The target was a helix-turn-helix domain-containing protein from Oscillospiraceae.

Target sequence: MKFYEINGKRNLCGDRIREARQKRRLSQSDLCKLLQLRGIMVERDVISRMESGSRIVTDFEAVAIAEVLEVPVLWLLGKE

Starting antibody Fv, with heavy (HC) and light (LC) chains each numbered sequentially: VH: EVQLLESGGGLVQPGGSLRLSCAASGFTFSNYHMTWVRQAPGKGLEWVSSITMGGDSTYYADSVKGRFTISRDNSKNTLYLQMNSLRAEDTAVYYCAKMKGYYPSKDNKALWGRGTLVTVSS VL: DIQMTQSPSSLSASVGDRVTITCRASQSVLNLFNWYQQKPGKAPKLLIYAADNLDSGVPSRFSGSGSGTDFTLTISSLQPEDFATYYCQQRVYPYLTFGQGTKLEIK

The two are predicted to dock like this:
């Protein structure tokens, strides 16, 4: 399964993930560690591709990312 | 105006139950994870439980796991703690807390209620 | 659970003294680390968040440092209103754990 894009992006939340992570002064590796503590086994390069919009972010991943970064899920998805 | 107010504390016998409530006002309650923290008389702060902003995930300290249930009703701006099978060591002031937010919002300040006393004694 | 160990557990000091309190986490908590002040009968008050940021309204004599596992709270010149109990807290959400506290008393 590949290359379903809207406006050149494979997710809605990449820019908001980067923004929220940077406001907390967390590296991509730090976010990776926080997600791994919650059983989401992704590596730093996956975080990089999520943030650039080149990788799908599943609904399970988006919810966990929002929880870890302590932002509303709708905000993360750009709907607030 | 911005506040958290706990209620429902009191005297209860070992093995009994209590339900604590925390009324939130002055901020967008549904945008924040919420937390219960307790403090036994003369002792330090102990994290008890947390719940995600949507209520979809709950977390507990080992000391209360299986006996306490955290919940929230975002339509009523209220946080709850159902405490079952109470023990003497659960005697404490229970605080409702919103931790400091990281993402910019006027509501980012850390907020603690005044606490409600739970006494477990025969 | 991440264990938070504060040192010392109590401390006597005089107004004007420089005071240092330390906290060690059993594993890295990154910069997800806070310091609180609590006076008797009151709820805790946030002093320092994200290891080294002063919360709004906190006097500049308070400072925090550290990352990962070792953290320090410093009061550069102790004032009468600073006699209180201080707690460290890690907040690798959702698991929030506190140190056992440091009681700061008048000498």
């Amino acid at each position: 399964m590949k290359f379903y894009e809207i406006n050149g992006k494979r997710n809605l939340c990449g820019d908001r993930i980067r923004e929220a992570r940077q406001k907390r002064r967390l590296s991509q590796s730090d976010l990776c560690k926080l997600l791994q503590l919650r059983g989401i086994m992704v590596e730093r390069d996956v975080i990089s591709r999520m943030e650039s919009g080149s990788r799908i972010v599943t609904d399970f991943e988006a919810v966990a990312i929002a929880e870890v970064l302590e932002v509303p899920v709708l905000w993360l998805l750009g709907k607030e | 105006e911005v506040q958290l107010l706990e209620s429902g504390g009191g005297l209860v016998q070992p093995g009994g139950s209590l339900r604590l409530s925390c009324a939130a006002s002055g901020f967008t309650f549904s945008n924040y994870h919420m937390t219960w923290v307790r403090q036994a008389p003369g002792k330090g702060l102990e994290w008890v439980s947390s719940i995600t902003m949507g209520g979809d995930s709950t977390y507990y300290a080992d000391s209360v796991k299986g006996r306490f249930t955290i919940s929230r009703d975002n339509s009523k701006n209220t946080l709850y703690l159902q405490m079952n099978s109470l023990r003497a060591e659960d005697t404490a002031v229970y605080y409702c807390a919103k931790m400091k937010g990281y993402y910019p919002s006027k509501d980012n300040k850390a907020l603690w209620g005044r606490g409600t006393l739970v006494t477990v004694s025969s | 659970d991440i264990q938070m160990t504060q040192s010392p557990s109590s401390l006597s000091a005089s107004v004007g003294d420089r005071v240092t309190i330390t906290c060690r986490a059993s594993q890295s908590v990154l910069n997800l680390f806070n310091w609180y002040q609590q006076k008797p009968g009151k709820a805790p008050k946030l002093l320092i968040y994200a290891a080294d940021n002063l919360d709004s309204g906190v006097p500049s004599r308070f400072s925090g440092s550290g990352s990962g596992t070792d953290f320090t709270l410093t009061i550069s010149s102790l004032q009468p209103e600073d006699f209180a109990t201080y707690y460290c807290q890690q907040r690798v959400y959702p698991y929030l754990t506190f140190g056992q506290g440091t009681k700061l008393e008048i000498k």

All structures and binding outcomes described here were computed, and none was measured.

## Step 1: HC Y59E + LC N31W

HC Y59 hydrogen-bonded to target R38 and E67, and LC N31 to the backbone of target R24. Changing them to glutamate and tryptophan was predicted to weaken binding greatly, so the starting design remained the parent sequence. The variant could not be placed reliably on the target. A carboxylate near target E67 may have been repelled, or the indole may have been too bulky for the site.

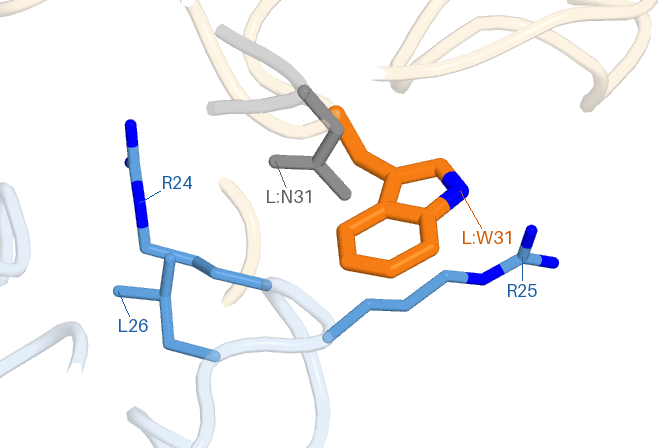
LC N31W beside target R24, R25 and L26, with the old side chain gray, the new one orange and target residues blue. In every panel, a dashed line is a polar contact in that particular model; a bond that most other predictions lack is treated as absent in the text.

## Step 2: LC L30H + LC Y93F

LC L30 rested against target D30 and L34, while LC Y93 lay against target E67. The variant with histidine and phenylalanine underperformed badly in silico and was dropped. No dependable pose emerged. Polar histidine may have suited target L34 poorly, although the loss of the tyrosine hydroxyl could also have mattered.

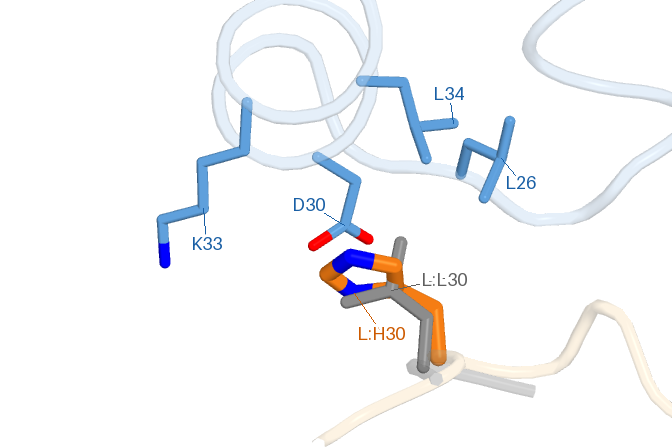
LC L30H with target L26, D30, K33 and L34.

## Step 3: HC T52I + HC S57T

Both changes lay near target E67, which HC T52 packed against and HC S57 only grazed. Together they were predicted to be harmless but no improvement, and the parent sequence was kept. Isoleucine preserved the packing and threonine stayed peripheral, suggesting that a little extra bulk fitted here without finding anything new to touch.

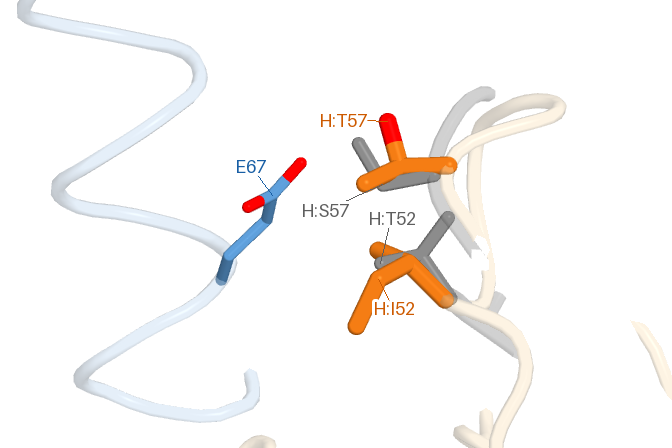
HC T52I + HC S57T beside target E67.

## Step 4: HC S57E + LC Y93V

HC S57, at the fringe of target E67, became glutamate, and LC Y93, in fuller contact with that residue, became valine. Predicted affinity decreased, and neither change was retained. The pose was too uncertain for contacts to be assigned. Plausible costs were a negative charge near the target's carboxylate and the shorter reach of valine.

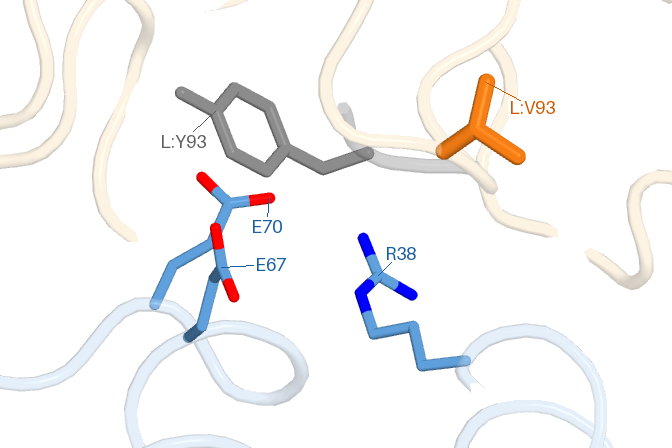
LC Y93V with target R38, E67 and E70.

## Step 5: LC L30F + LC Y93G

This step enlarged LC L30, which touched target D30 and L34, and removed the LC Y93 side chain from beside target E67. The result was a predicted loss, leaving the parent sequence in place.

LC F30 kept the leucine's contacts and added target K33, and LC L32 reached target L26. However, LC G93 only skimmed target R38, and HC H33 lost both its packing and its hydrogen bond with target E67. The looser hold on that glutamate probably outweighed the new contacts.

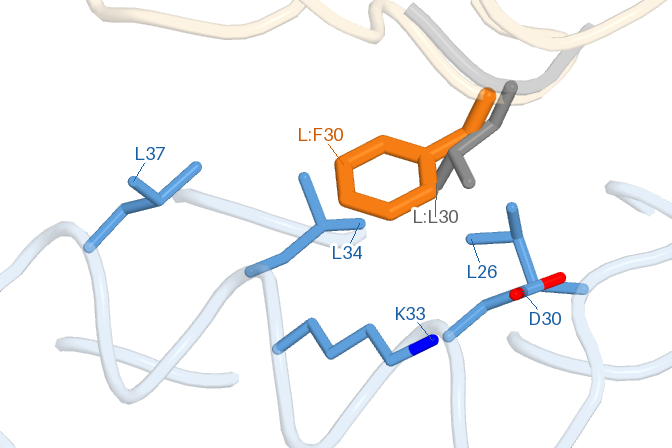
LC L30F among target L26, D30, K33, L34 and L37.

## Step 6: HC D56R + LC N53R

Arginine replaced two peripheral residues: HC D56, which brushed target V63, and LC N53, which brushed target R25. The pair was predicted to strengthen binding, and the variant became the parent sequence.

LC R53 hydrogen-bonded to the backbone of target K23 and lay along target R25 despite their shared positive charge. Arginine is long enough to reach a carbonyl that asparagine cannot, and its flat guanidinium group can stack against another. HC R56 made only glancing contact with target V63 and E67, but the charge reversal probably suited the nearby glutamate. Either change could have supplied the benefit.

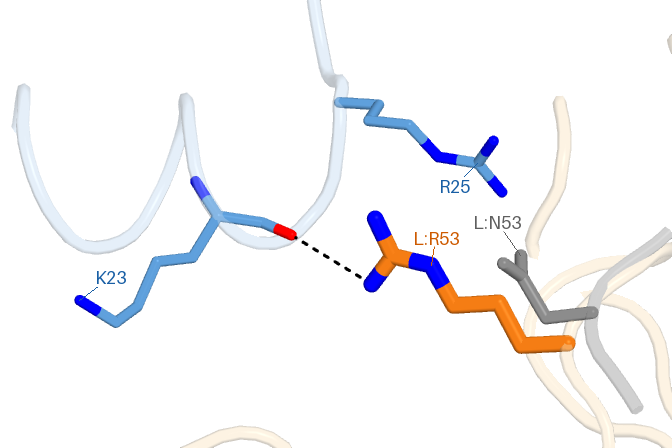
LC N53R beside target K23 and R25.

## Step 7: LC N31H + LC P94R

LC N31 still bonded to the backbone of target R24, and LC P94 lightly touched target R38. With histidine and arginine in their places, the variant underperformed in silico and was set aside.

LC H31 leaned on target R25 but lacked the old hydrogen bond. LC R94 bonded to the backbone of target L37, and HC R56 now sat close to target R38. The lost bond, crowding of positive charge and removal of proline's restraint on the loop were all possible causes.

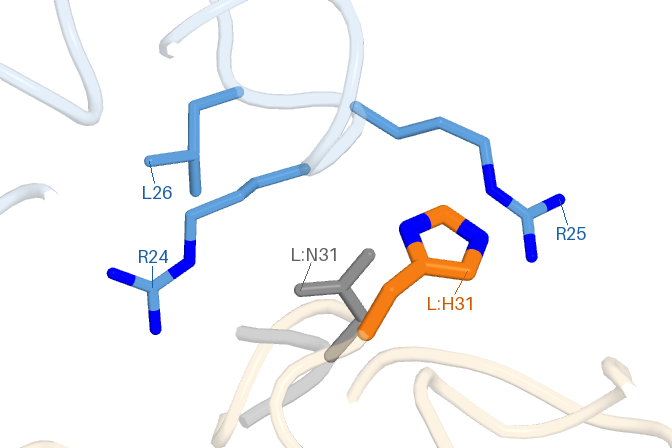
LC N31H with target R24, R25 and L26.

## Step 8: HC H33N + LC R53W

HC H33 touched target E67 and E70 and bonded to the E67 backbone. LC R53 lay against target R25 and bonded to the target K23 backbone. Their replacement by asparagine and tryptophan was predicted to be harmful and was not carried forward.

HC N33 scarcely reached target E70, and LC W53 retained only the contact with target R25. Each position had given up a hydrogen bond to the target's main chain, which apparently cost more than relieving the like-charge pairing returned.

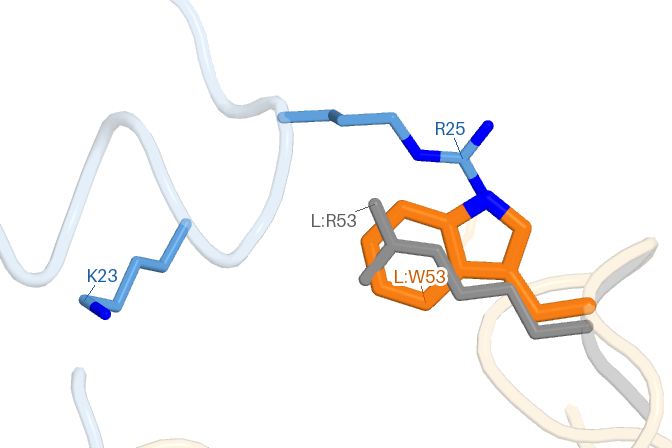
LC R53W beside target K23 and R25.

## Step 9: LC N31H + LC V92W

Histidine again replaced LC N31, the partner of the target R24 backbone, while tryptophan replaced LC V92, which hardly reached target L34 and L37. Predicted affinity increased, and both changes entered the parent sequence.

LC W92 spread across target K33, L34 and L37, and its backbone hydrogen-bonded to target R38. Its neighbours LC Y93 and P94 settled against target L37 and R38, respectively, while HC Y102 took over from HC H33 in packing against target E70. This time LC H31 kept the backbone bond as well as touching target R25. The broad indole probably suited the target's leucines and the aliphatic part of its lysine, though the histidine may have contributed too.

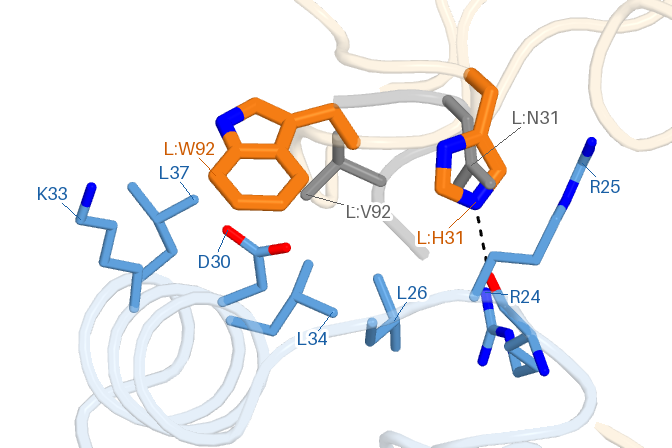
LC V92W + LC N31H with target R24, R25, L26, D30, K33, L34 and L37.

## Step 10: HC T52S + LC L32F

HC T52 by now hydrogen-bonded to target E67 as well as packing against it, and LC L32 touched target L34. Serine and phenylalanine brought a large predicted loss and were discarded.

HC S52 kept only a faint contact with target E67, whereas LC F32 touched both target L26 and L34. Packing against target E70 passed back from HC Y102 to HC H33. Since isoleucine had been tolerated at HC 52, a branched side chain may have mattered more than a hydroxyl. The phenyl ring could also have shifted the fit.

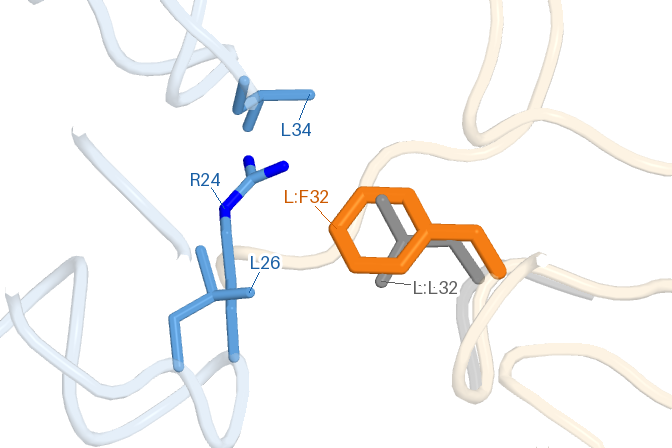
LC L32F with target R24, L26 and L34.

## Step 11: HC M99E + LC D55E

Neither HC M99 nor LC D55 touched the target consistently. With glutamate at both positions, the variant outperformed the parent sequence in silico and replaced it.

The new residues made no lasting target contact either. Elsewhere, HC P104 met target W75, and HC M53 shifted from target E67 to E70. An indirect effect on loop shape was possible, as was longer-range attraction to the target's basic K23–R25 stretch.

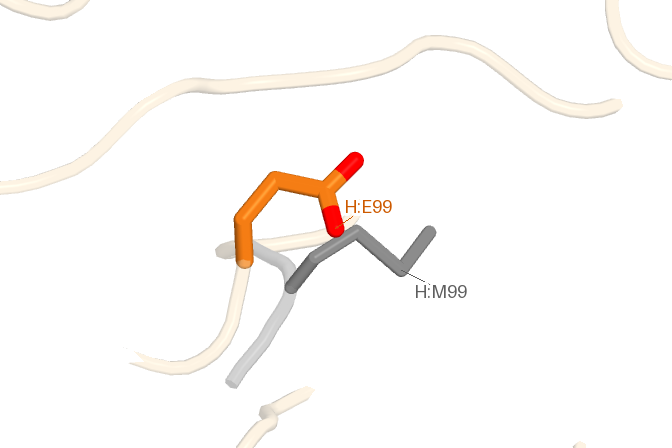
HC M99E, with no target residue near enough to be drawn.

## Step 12: LC D52Y + LC R91H

LC D52 formed a salt bridge with target R25, and LC R91 formed one with target E70. Predicted affinity decreased sharply with tyrosine and histidine, so the parent sequence stood. The variant had no trustworthy pose. Tyrosine is uncharged, and histidine is shorter than arginine and mostly neutral, so both ion pairs were probably lost.

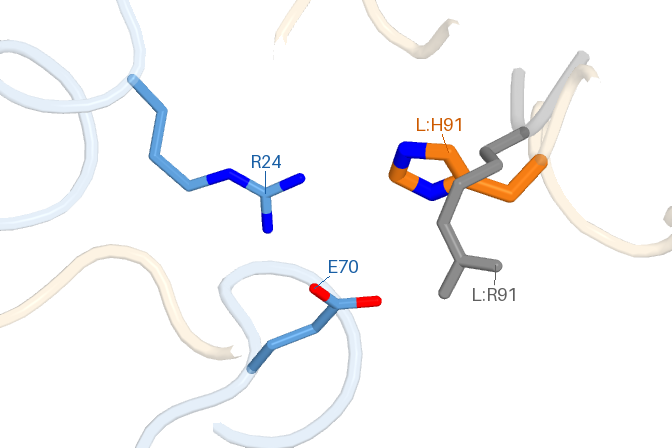
LC R91H, overlaid on the parent sequence's pose, with target R24 and E70.

## Step 13: LC D52Y + LC P94Q

Tyrosine again replaced LC D52, the ionic partner of target R25, and glutamine replaced LC P94, which rested on target R38. This pair was predicted to be very harmful and was rejected. Its placement on the target was uncertain. The change shared with step 12 cast suspicion on the loss of the salt bridge, but the proline had also been removed in step 7, and either could have been responsible.

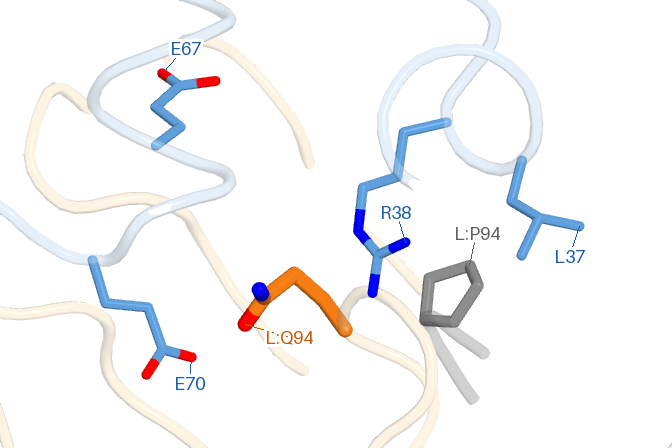
LC P94Q, overlaid on the parent sequence's pose, with target L37, R38, E67 and E70.

## Step 14: HC N108T + LC Y95Q

HC N108 and LC Y95, both without persistent target contacts, became threonine and glutamine. The outcome was a predicted gain, and the variant became the parent sequence. Neither new side chain engaged the target, so the contacts did not explain the result.

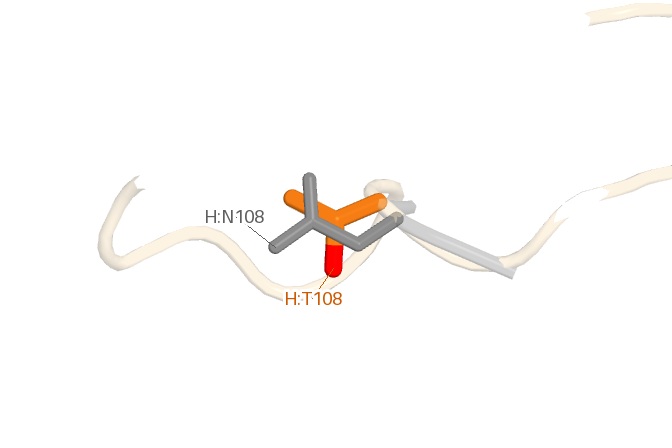
HC N108T, with no target residue close enough to appear.

## Step 15: HC N31D + LC W92V

HC N31, which lay against target P72, became aspartate, and LC W92, which covered target K33, L34 and L37, reverted to valine. The combination was predicted to weaken binding and was not adopted.

LC V92 kept target L34 and the backbone bond to target R38 but lost K33 and L37. HC D31 still touched target P72, with its negative charge close to target E80. LC L32 gained target L26, while HC Y103 lost target V71. The reduced coverage supported the case for tryptophan made in step 9, although repulsion at the aspartate may have shared the blame.

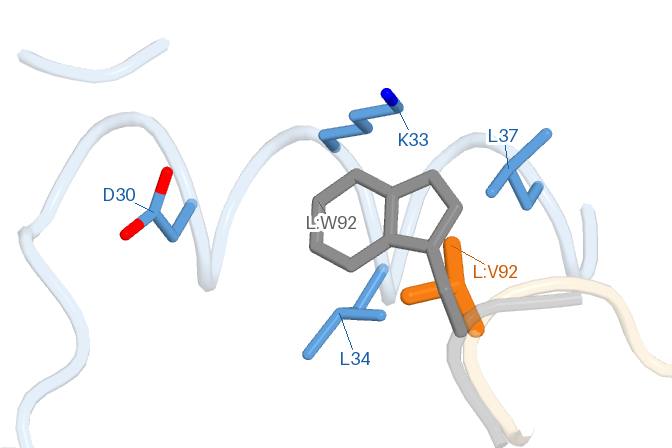
LC W92V with target D30, K33, L34 and L37.

## The resulting design

The best design came from step 14 and far outperformed the starting antibody in silico. It carried HC D56R + M99E + N108T and LC N31H + N53R + D55E + V92W + Y95Q.

Final sequence: VH: EVQLLESGGGLVQPGGSLRLSCAASGFTFSNYHMTWVRQAPGKGLEWVSSITMGGRSTYYADSVKGRFTISRDNSKNTLYLQMNSLRAEDTAVYYCAKEKGYYPSKDTKALWGRGTLVTVSS VL: DIQMTQSPSSLSASVGDRVTITCRASQSVLHLFNWYQQKPGKAPKLLIYAADRLESGVPSRFSGSGSGTDFTLTISSLQPEDFATYYCQQRWYPQLTFGQGTKLEIK

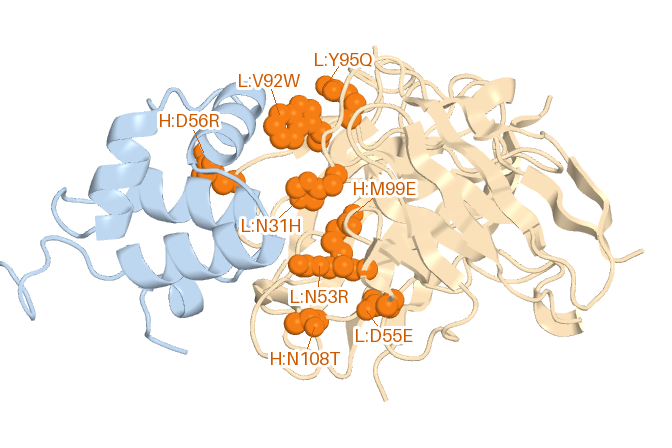
The whole final complex, with the target pale blue, the binder pale orange and side chains that differ from the start as orange spheres.

The predictions favored complementary charges around a nonpolar patch. On the target's acidic side, LC R91 paired with E70, and in the final model HC R56 paired with E67. Histidine at HC 33 and a branched residue at HC 52 also held target E67. On the basic side, LC D52 paired with target R25, while LC H31 and R53 hydrogen-bonded to the target backbone at R24 and K23.

For the patch on the target helix bearing L34 and L37, the favored arrangement had a large aromatic residue at LC 92, leucines at LC 30 and 32, and LC Y93 and P94 left intact. HC M53, Y102, Y103 and P104 supplied further packing over target E70–P72 and W75.

Because changes came in pairs, preferences at single positions remained inferences, and some predicted gains involved residues outside the contact surface. Within those limits, the predictions disfavored adding acidic residues near target E67 or E80, removing the salt bridges, giving up hydrogen bonds to the target backbone, and shrinking the side chains at HC 52, LC 92 or LC 93.